Scientist: How does a nanobody grip a helical surface crowded with glutamates, with a few aromatic and aliphatic side chains among them? That is the problem posed by this site on the flagellar protein FliT, from a bioreactor metagenome.

The target sequence is: MKVEEIERLRYFLQEFREKTIEIINLLENEEYDKMDEALSEREEIINSIREINTENDIFKGLCVNLKIIPLEQKLNSMLNLKKVEIQQELNKINNKTSANKNYNKAFSVDSLYLSKKV

The starting nanobody is: QVQLVESGGGSVQAGGSLRLSCAASGKTSSIKSMGWFRQAPGKEREGVAALLLKAGITYYADSVKGRFTVSLDNAKNTVYLQMNSLKPEDTALYYCAANIRVSDRVLTPSTYNYWGQGTQVTVSA

Modelled complex:
């Protein structure tokens, strides 16, 4: 029962990790046309995690063991790098509107924690 | 890209047992979960049992818990449904389904991408 819930949580956290790595690879390969689907799939995994009723300390422990935080930091760093690259291309065409500077798709472990608490 | 073929249906008296098989072929490495669904005449298709393939985690409808067991033969890409202590209300067309997305809603028909043709199970009183 409680062990079954922890096993389910571990499974979906592993899938979250794998999907996040997939998104990092899409960014590295500049496969932006596949990003919407991958982000949608990741959000479905987050929803599944949210529905699993576990103690906050157990959830945090699994995130540490699966190294979720370093992976999210890597994704955020890559998103920031890509945002700078896009802005530099826009500056070259003298199109310096602020429309694209909020291109950030920030996902974090804190967001997962908030989703679990809500 | 994924094909599913069910087998093992038939007629049995109440209290009897049947074992259904679902062989998956095609792009089977993309499958995240497989499930068994059933539809009786005049009723909506309902989830019976499902399995998350990578972890082997199983889900069962309340009406079949303790009587039905879902299992996987990884080598054959085949999912089984062992049905014991069958009742007349288990009479239905049984479908195998596969989902290529990660989801906790594994007993919900709308989450499944690929479906088999169905195999009839008839349980007489």

Colleague: All structures and binding changes here are a model's predictions, not observations. Numbering runs sequentially along each chain, without an antibody scheme. Initially, the binder's Lys32 in CDR1, Lys54 in CDR2 and Arg101 in CDR3 pair with target glutamates. CDR2 also covers the target's Tyr11, while CDR3 reaches Phe12. Each mutant is compared with the reference, the best design so far.

Scientist: What does Arg101Tyr do?

Colleague: It ranks about level, so the reference stays. Arginine forms salt bridges with the target's Glu37 and Glu44, hydrogen-bonds to Ser40 and rests against Glu41. Tyrosine keeps only the Glu41 contact, suggesting that those polar links are dispensable in the starting design.

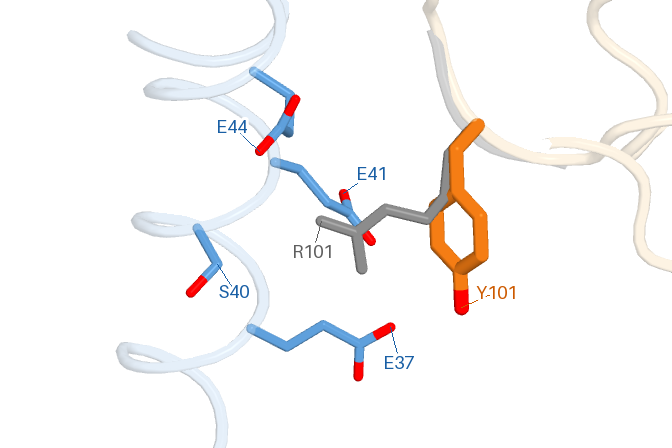
Arg101Tyr beside target Glu37, Ser40, Glu41 and Glu44, with the old side chain gray, the new one orange and target residues blue. Each close-up shows one of several predicted models, with close polar atoms joined by dashes; the description keeps to bonds found in a majority of the models.

Scientist: And Asn99Tyr, also in CDR3?

Colleague: That mutant is predicted to bind far better and becomes the reference. Asparagine has no lasting target contact, whereas tyrosine lies against the target's Glu44 and hydrogen-bonds to it, probably thanks to its longer reach. The binder's Arg101 also settles against Glu44, and its Arg105 against Glu51, although Lys32 loses its salt bridge to Glu15 and Tyr59 its hydrogen bond to Arg8.

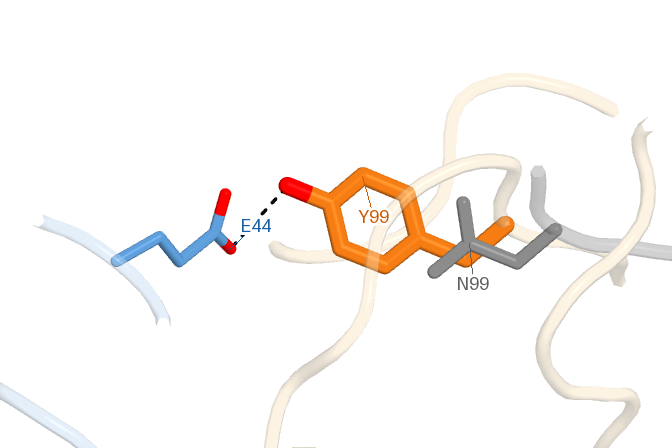
Asn99Tyr with the target's Glu44.

Scientist: What about Val102Phe together with Ser103Arg?

Colleague: The pair is expected to hurt badly. In the reference, valine nestles against the target's Phe12, Glu15 and Ile45, and serine against Glu44. The mutant has no reliable placement. Crowding is plausible, since both side chains grow, but neither edit can be singled out.

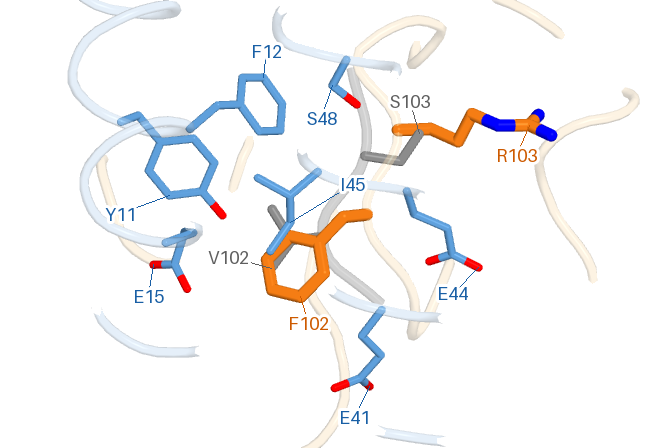
Val102Phe and Ser103Arg among target Tyr11, Phe12, Glu15, Glu41, Glu44, Ile45 and Ser48.

Scientist: Further along CDR3, how does Arg105Tyr fare?

Colleague: It ranks far lower. Arginine lies along the target's Glu51 and forms a salt bridge with it. With tyrosine, the model cannot place the binder confidently, so the positive charge may matter here.

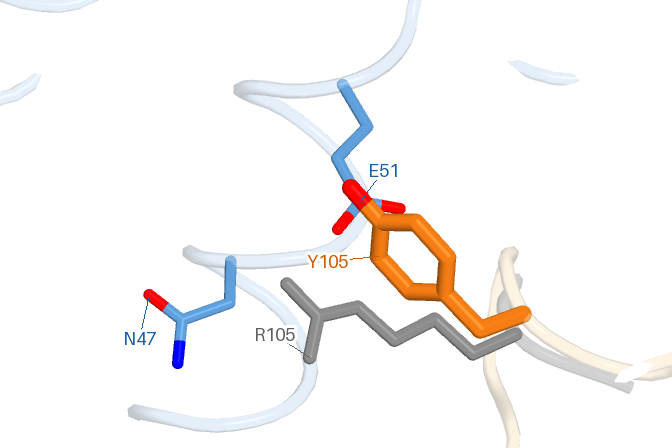
Arg105Tyr, laid onto the reference pose, near target Asn47 and Glu51.

Scientist: Suppose Tyr59Phe in CDR2 is combined with Ser103Phe?

Colleague: Predicted binding is much worse, and the pose is uncertain. Tyr59 only grazes the target's Arg8 and Phe12, while Ser103 sits against Glu44. One edit removes a hydroxyl and the other swaps a small polar group for a ring; their effects cannot be separated.

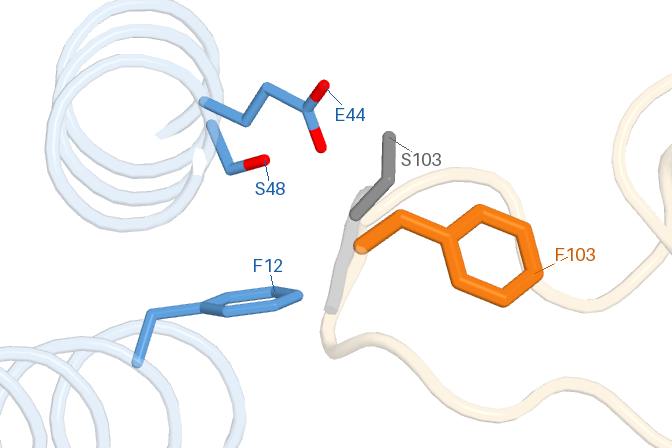
Ser103Phe with target Phe12, Glu44 and Ser48.

Scientist: What happens with Tyr99Trp?

Colleague: It is expected to hurt greatly. Tryptophan loses tyrosine's hydrogen bond and merely brushes the target's Glu44, which the binder's Arg101 also releases. New contacts from Val102 to Tyr11 and Ser103 to Glu44 do not make up for this. Tyrosine's shape and hydroxyl seem to count for more than ring size.

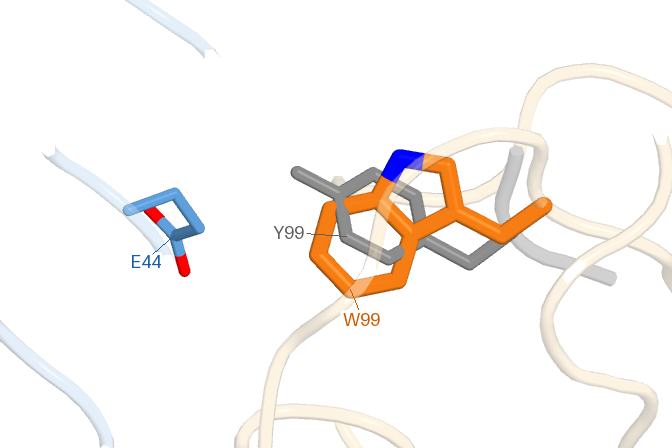
Tyr99Trp beside the target's Glu44.

Scientist: And Val102Ala?

Colleague: This mutant ranks higher and is the new reference. Alanine touches the same target residues as valine, Phe12, Glu15 and Ile45, and the binder's Lys32 regains its salt bridge with Glu15. Perhaps the smaller side chain lets the loops seat more comfortably.

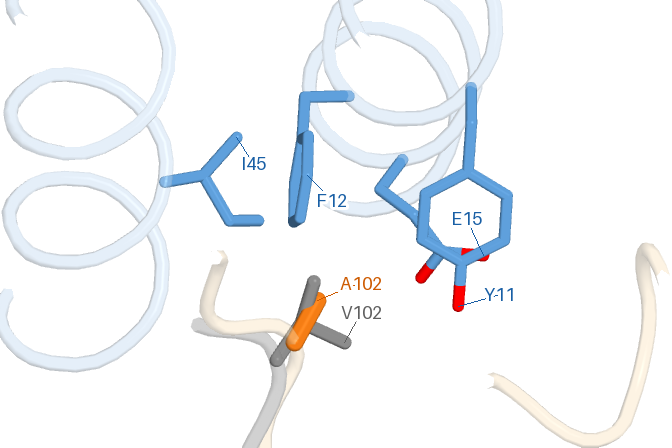
Val102Ala against target Tyr11, Phe12, Glu15 and Ile45.

Scientist: Next door, what does Ser103Gly do?

Colleague: It is predicted to bind far worse. Serine in this reference only skims the target's Phe12, Glu44 and Ser48, as does glycine, and the binder's Arg101 stops resting against Ser40. Those contacts hardly explain the drop; glycine may make the loop too flexible.

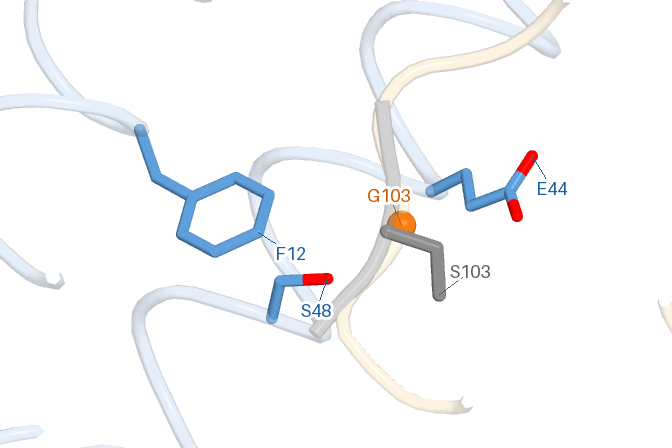
Ser103Gly near target Phe12, Glu44 and Ser48.

Scientist: How about Leu52Pro in the binder's CDR2?

Colleague: The mutant ranks far lower, with no dependable pose. Leucine presses against the target's Tyr11 and Phe12. Proline has less reach and constrains the backbone, either of which could spoil that hydrophobic fit.

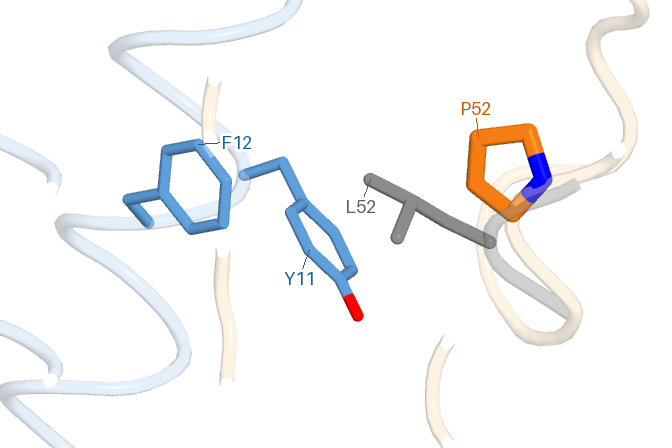
The binder's Leu52Pro beside target Tyr11 and Phe12.

Scientist: And Lys32Val in CDR1?

Colleague: Expect it to hurt severely. Lysine pairs with the target's Glu15, which short, uncharged valine cannot do, and the model finds no convincing arrangement for the complex.

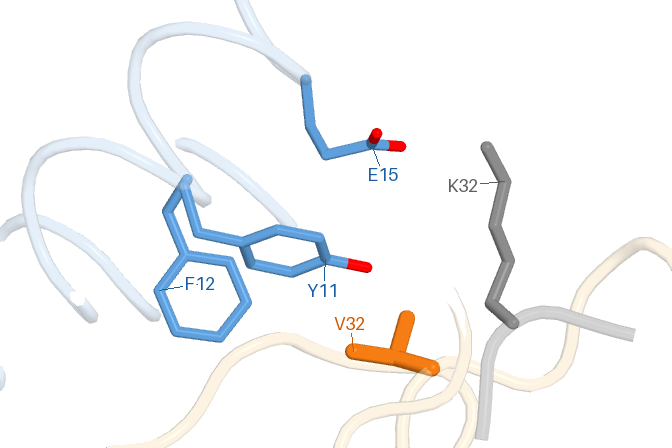
Lys32Val near target Tyr11, Phe12 and Glu15.

Scientist: What comes of Leu52Ile with Asp104Ile?

Colleague: Together they are expected to help, and this mutant becomes the reference. The binder's Ile52 still meets Tyr11 and Phe12. In CDR3, Ile104 gives up aspartate's salt bridge to Arg8, keeps the backbone hydrogen bond to Ser48 and contacts with the target's Phe12, Ser48 and Ile52, and adds Glu51. Elsewhere, the binder's Thr58 gains a backbone hydrogen bond to Arg8, Arg101 a salt bridge to Glu41, and Ala102 a contact with Tyr11. Removing a negative charge near Glu51 may contribute, but neither edit is isolated.

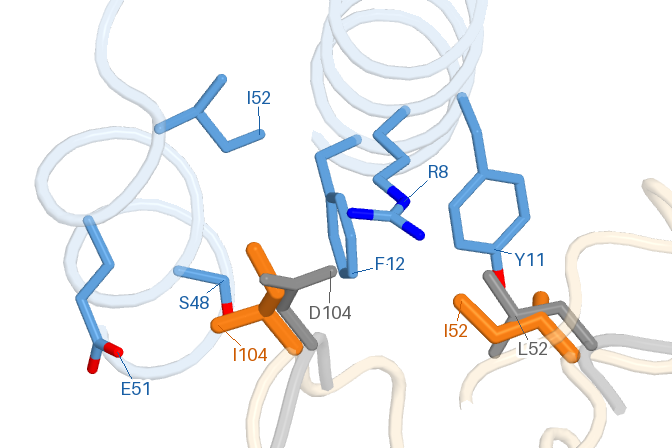
The binder's Asp104Ile and Leu52Ile with target Arg8, Tyr11, Phe12, Ser48, Glu51 and Ile52.

Scientist: Then Ile104Asn?

Colleague: Predicted binding is essentially unchanged, so isoleucine stays. Asparagine retains the backbone bond to Ser48 and the contacts with the target's Phe12, Ser48 and Ile52, and hydrogen-bonds to Glu51 instead of leaning on it. Apparently this position need not be hydrophobic.

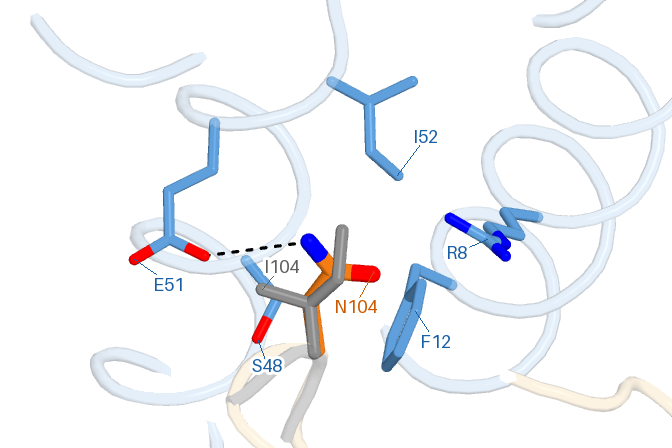
Ile104Asn among target Arg8, Phe12, Ser48, Glu51 and Ile52.

Scientist: What about Tyr99Arg plus Ser103Asp?

Colleague: That pair ranks much lower. Despite its charge, arginine finds no stable partner, losing tyrosine's hold on the target's Glu44, while aspartate brings a like charge close to that glutamate. CDR2 loses links to Arg8, Tyr11 and Glu15, though Tyr59 gains a hydrogen bond to Arg8 and Lys32 nestles against Glu15. Either edit could be responsible.

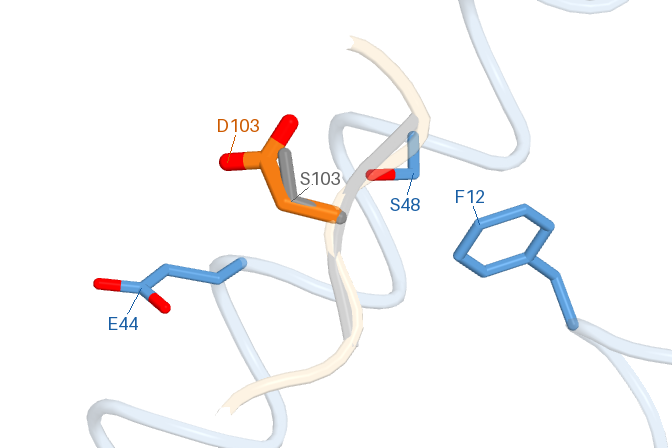
Ser103Asp with target Phe12, Glu44 and Ser48.

Scientist: How does Lys32Ala compare?

Colleague: It is predicted to bind much worse. Alanine loses the salt bridge to the target's Glu15 and makes no consistent contact, while the binder's Arg101 lets go of Ser40 and its charge pairing with Glu41. As with valine, a long, positive side chain seems to be missed. The bridge may not be the whole reason, since Asn99Tyr ranks higher even without it.

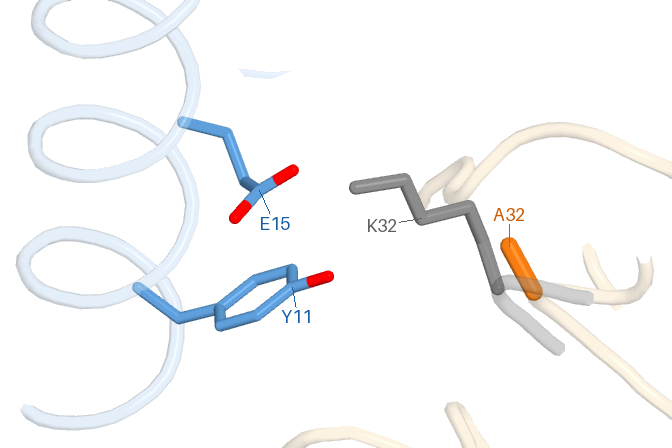
Lys32Ala near target Tyr11 and Glu15.

Scientist: And Lys32Tyr with Lys54Tyr?

Colleague: They are expected to hurt heavily, and no trustworthy pose emerges. In the reference both lysines pair with the target's Glu15, and Lys54 also pairs with Glu18 and lies against Tyr11. Lost charge complementarity is a likely cause, though the share of Lys54Tyr is unknown.

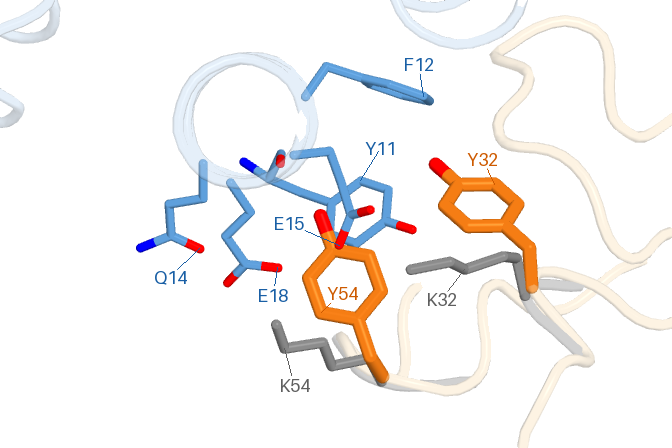
Lys54Tyr and Lys32Tyr, laid onto the reference pose, by target Tyr11, Phe12, Gln14, Glu15 and Glu18.

Scientist: What does Arg101Leu do alongside Ser103Asn?

Colleague: The mutant ranks far lower. Leucine touches only the target's Glu41, abandoning arginine's links to Glu37, Ser40 and Glu44 and its charge pairing with Glu41. Asparagine gains a hydrogen bond to Glu44, but the binder's Ile57 leaves Tyr11 and Thr58 loses its bond to Arg8. Since Arg101Tyr is neutral in the starting design, the lost salt bridges cannot simply take the blame.

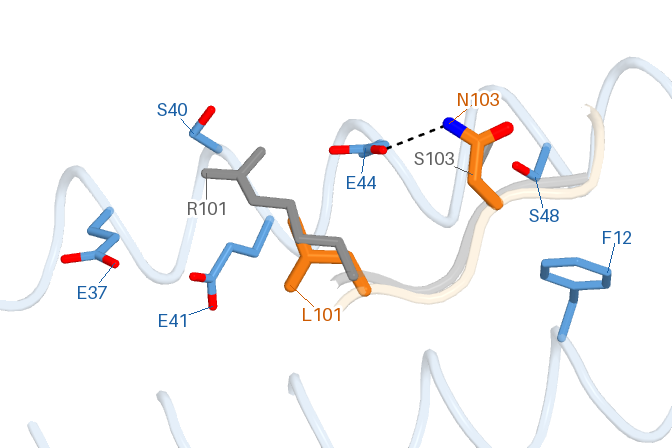
Arg101Leu and Ser103Asn with target Phe12, Glu37, Ser40, Glu41, Glu44 and Ser48.

Scientist: Which design is best overall?

Colleague: The one carrying Leu52Ile, Asn99Tyr, Val102Ala and Asp104Ile. It is predicted to bind far better than the start, with a confidently modelled interface.

Its sequence is: QVQLVESGGGSVQAGGSLRLSCAASGKTSSIKSMGWFRQAPGKEREGVAALILKAGITYYADSVKGRFTVSLDNAKNTVYLQMNSLKPEDTALYYCAAYIRASIRVLTPSTYNYWGQGTQVTVSA

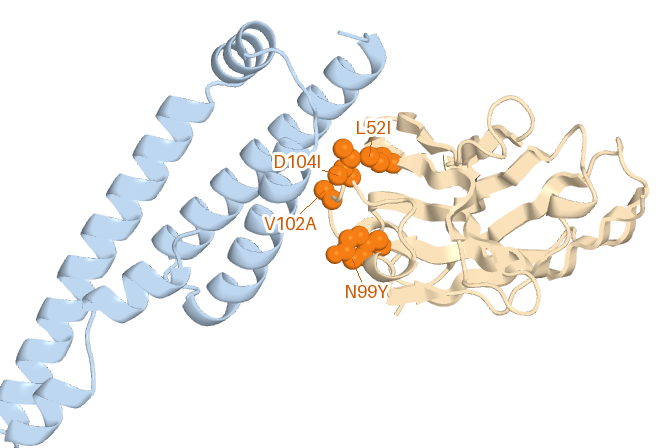
The final complex, with the target pale blue, the binder pale orange and side chains that differ from the start as orange spheres.

Scientist: So what does this target want from a binder?

Colleague: The predictions favor positive side chains at particular glutamates: the binder's Lys32 and Lys54 by Glu15 and Glu18, and Arg105 by Glu51. Arg101 spans Glu37, Glu41 and Glu44, though its necessity is less clear. They favor tyrosine at binder position 99 to hold Glu44, leucine or isoleucine at 52 against Tyr11 and Phe12, and small residues beside them in CDR3, alanine at 102 and serine at 103. Position 104 accepts neutral isoleucine or asparagine, with its backbone bonded to Ser48.

They argue against removing the charge at binder positions 32 or 105, and against proline at 52, tryptophan at 99 or glycine at 103. Bulky residues at 102 and 103, or an acid facing Glu44, also look risky, although that evidence comes only from paired edits.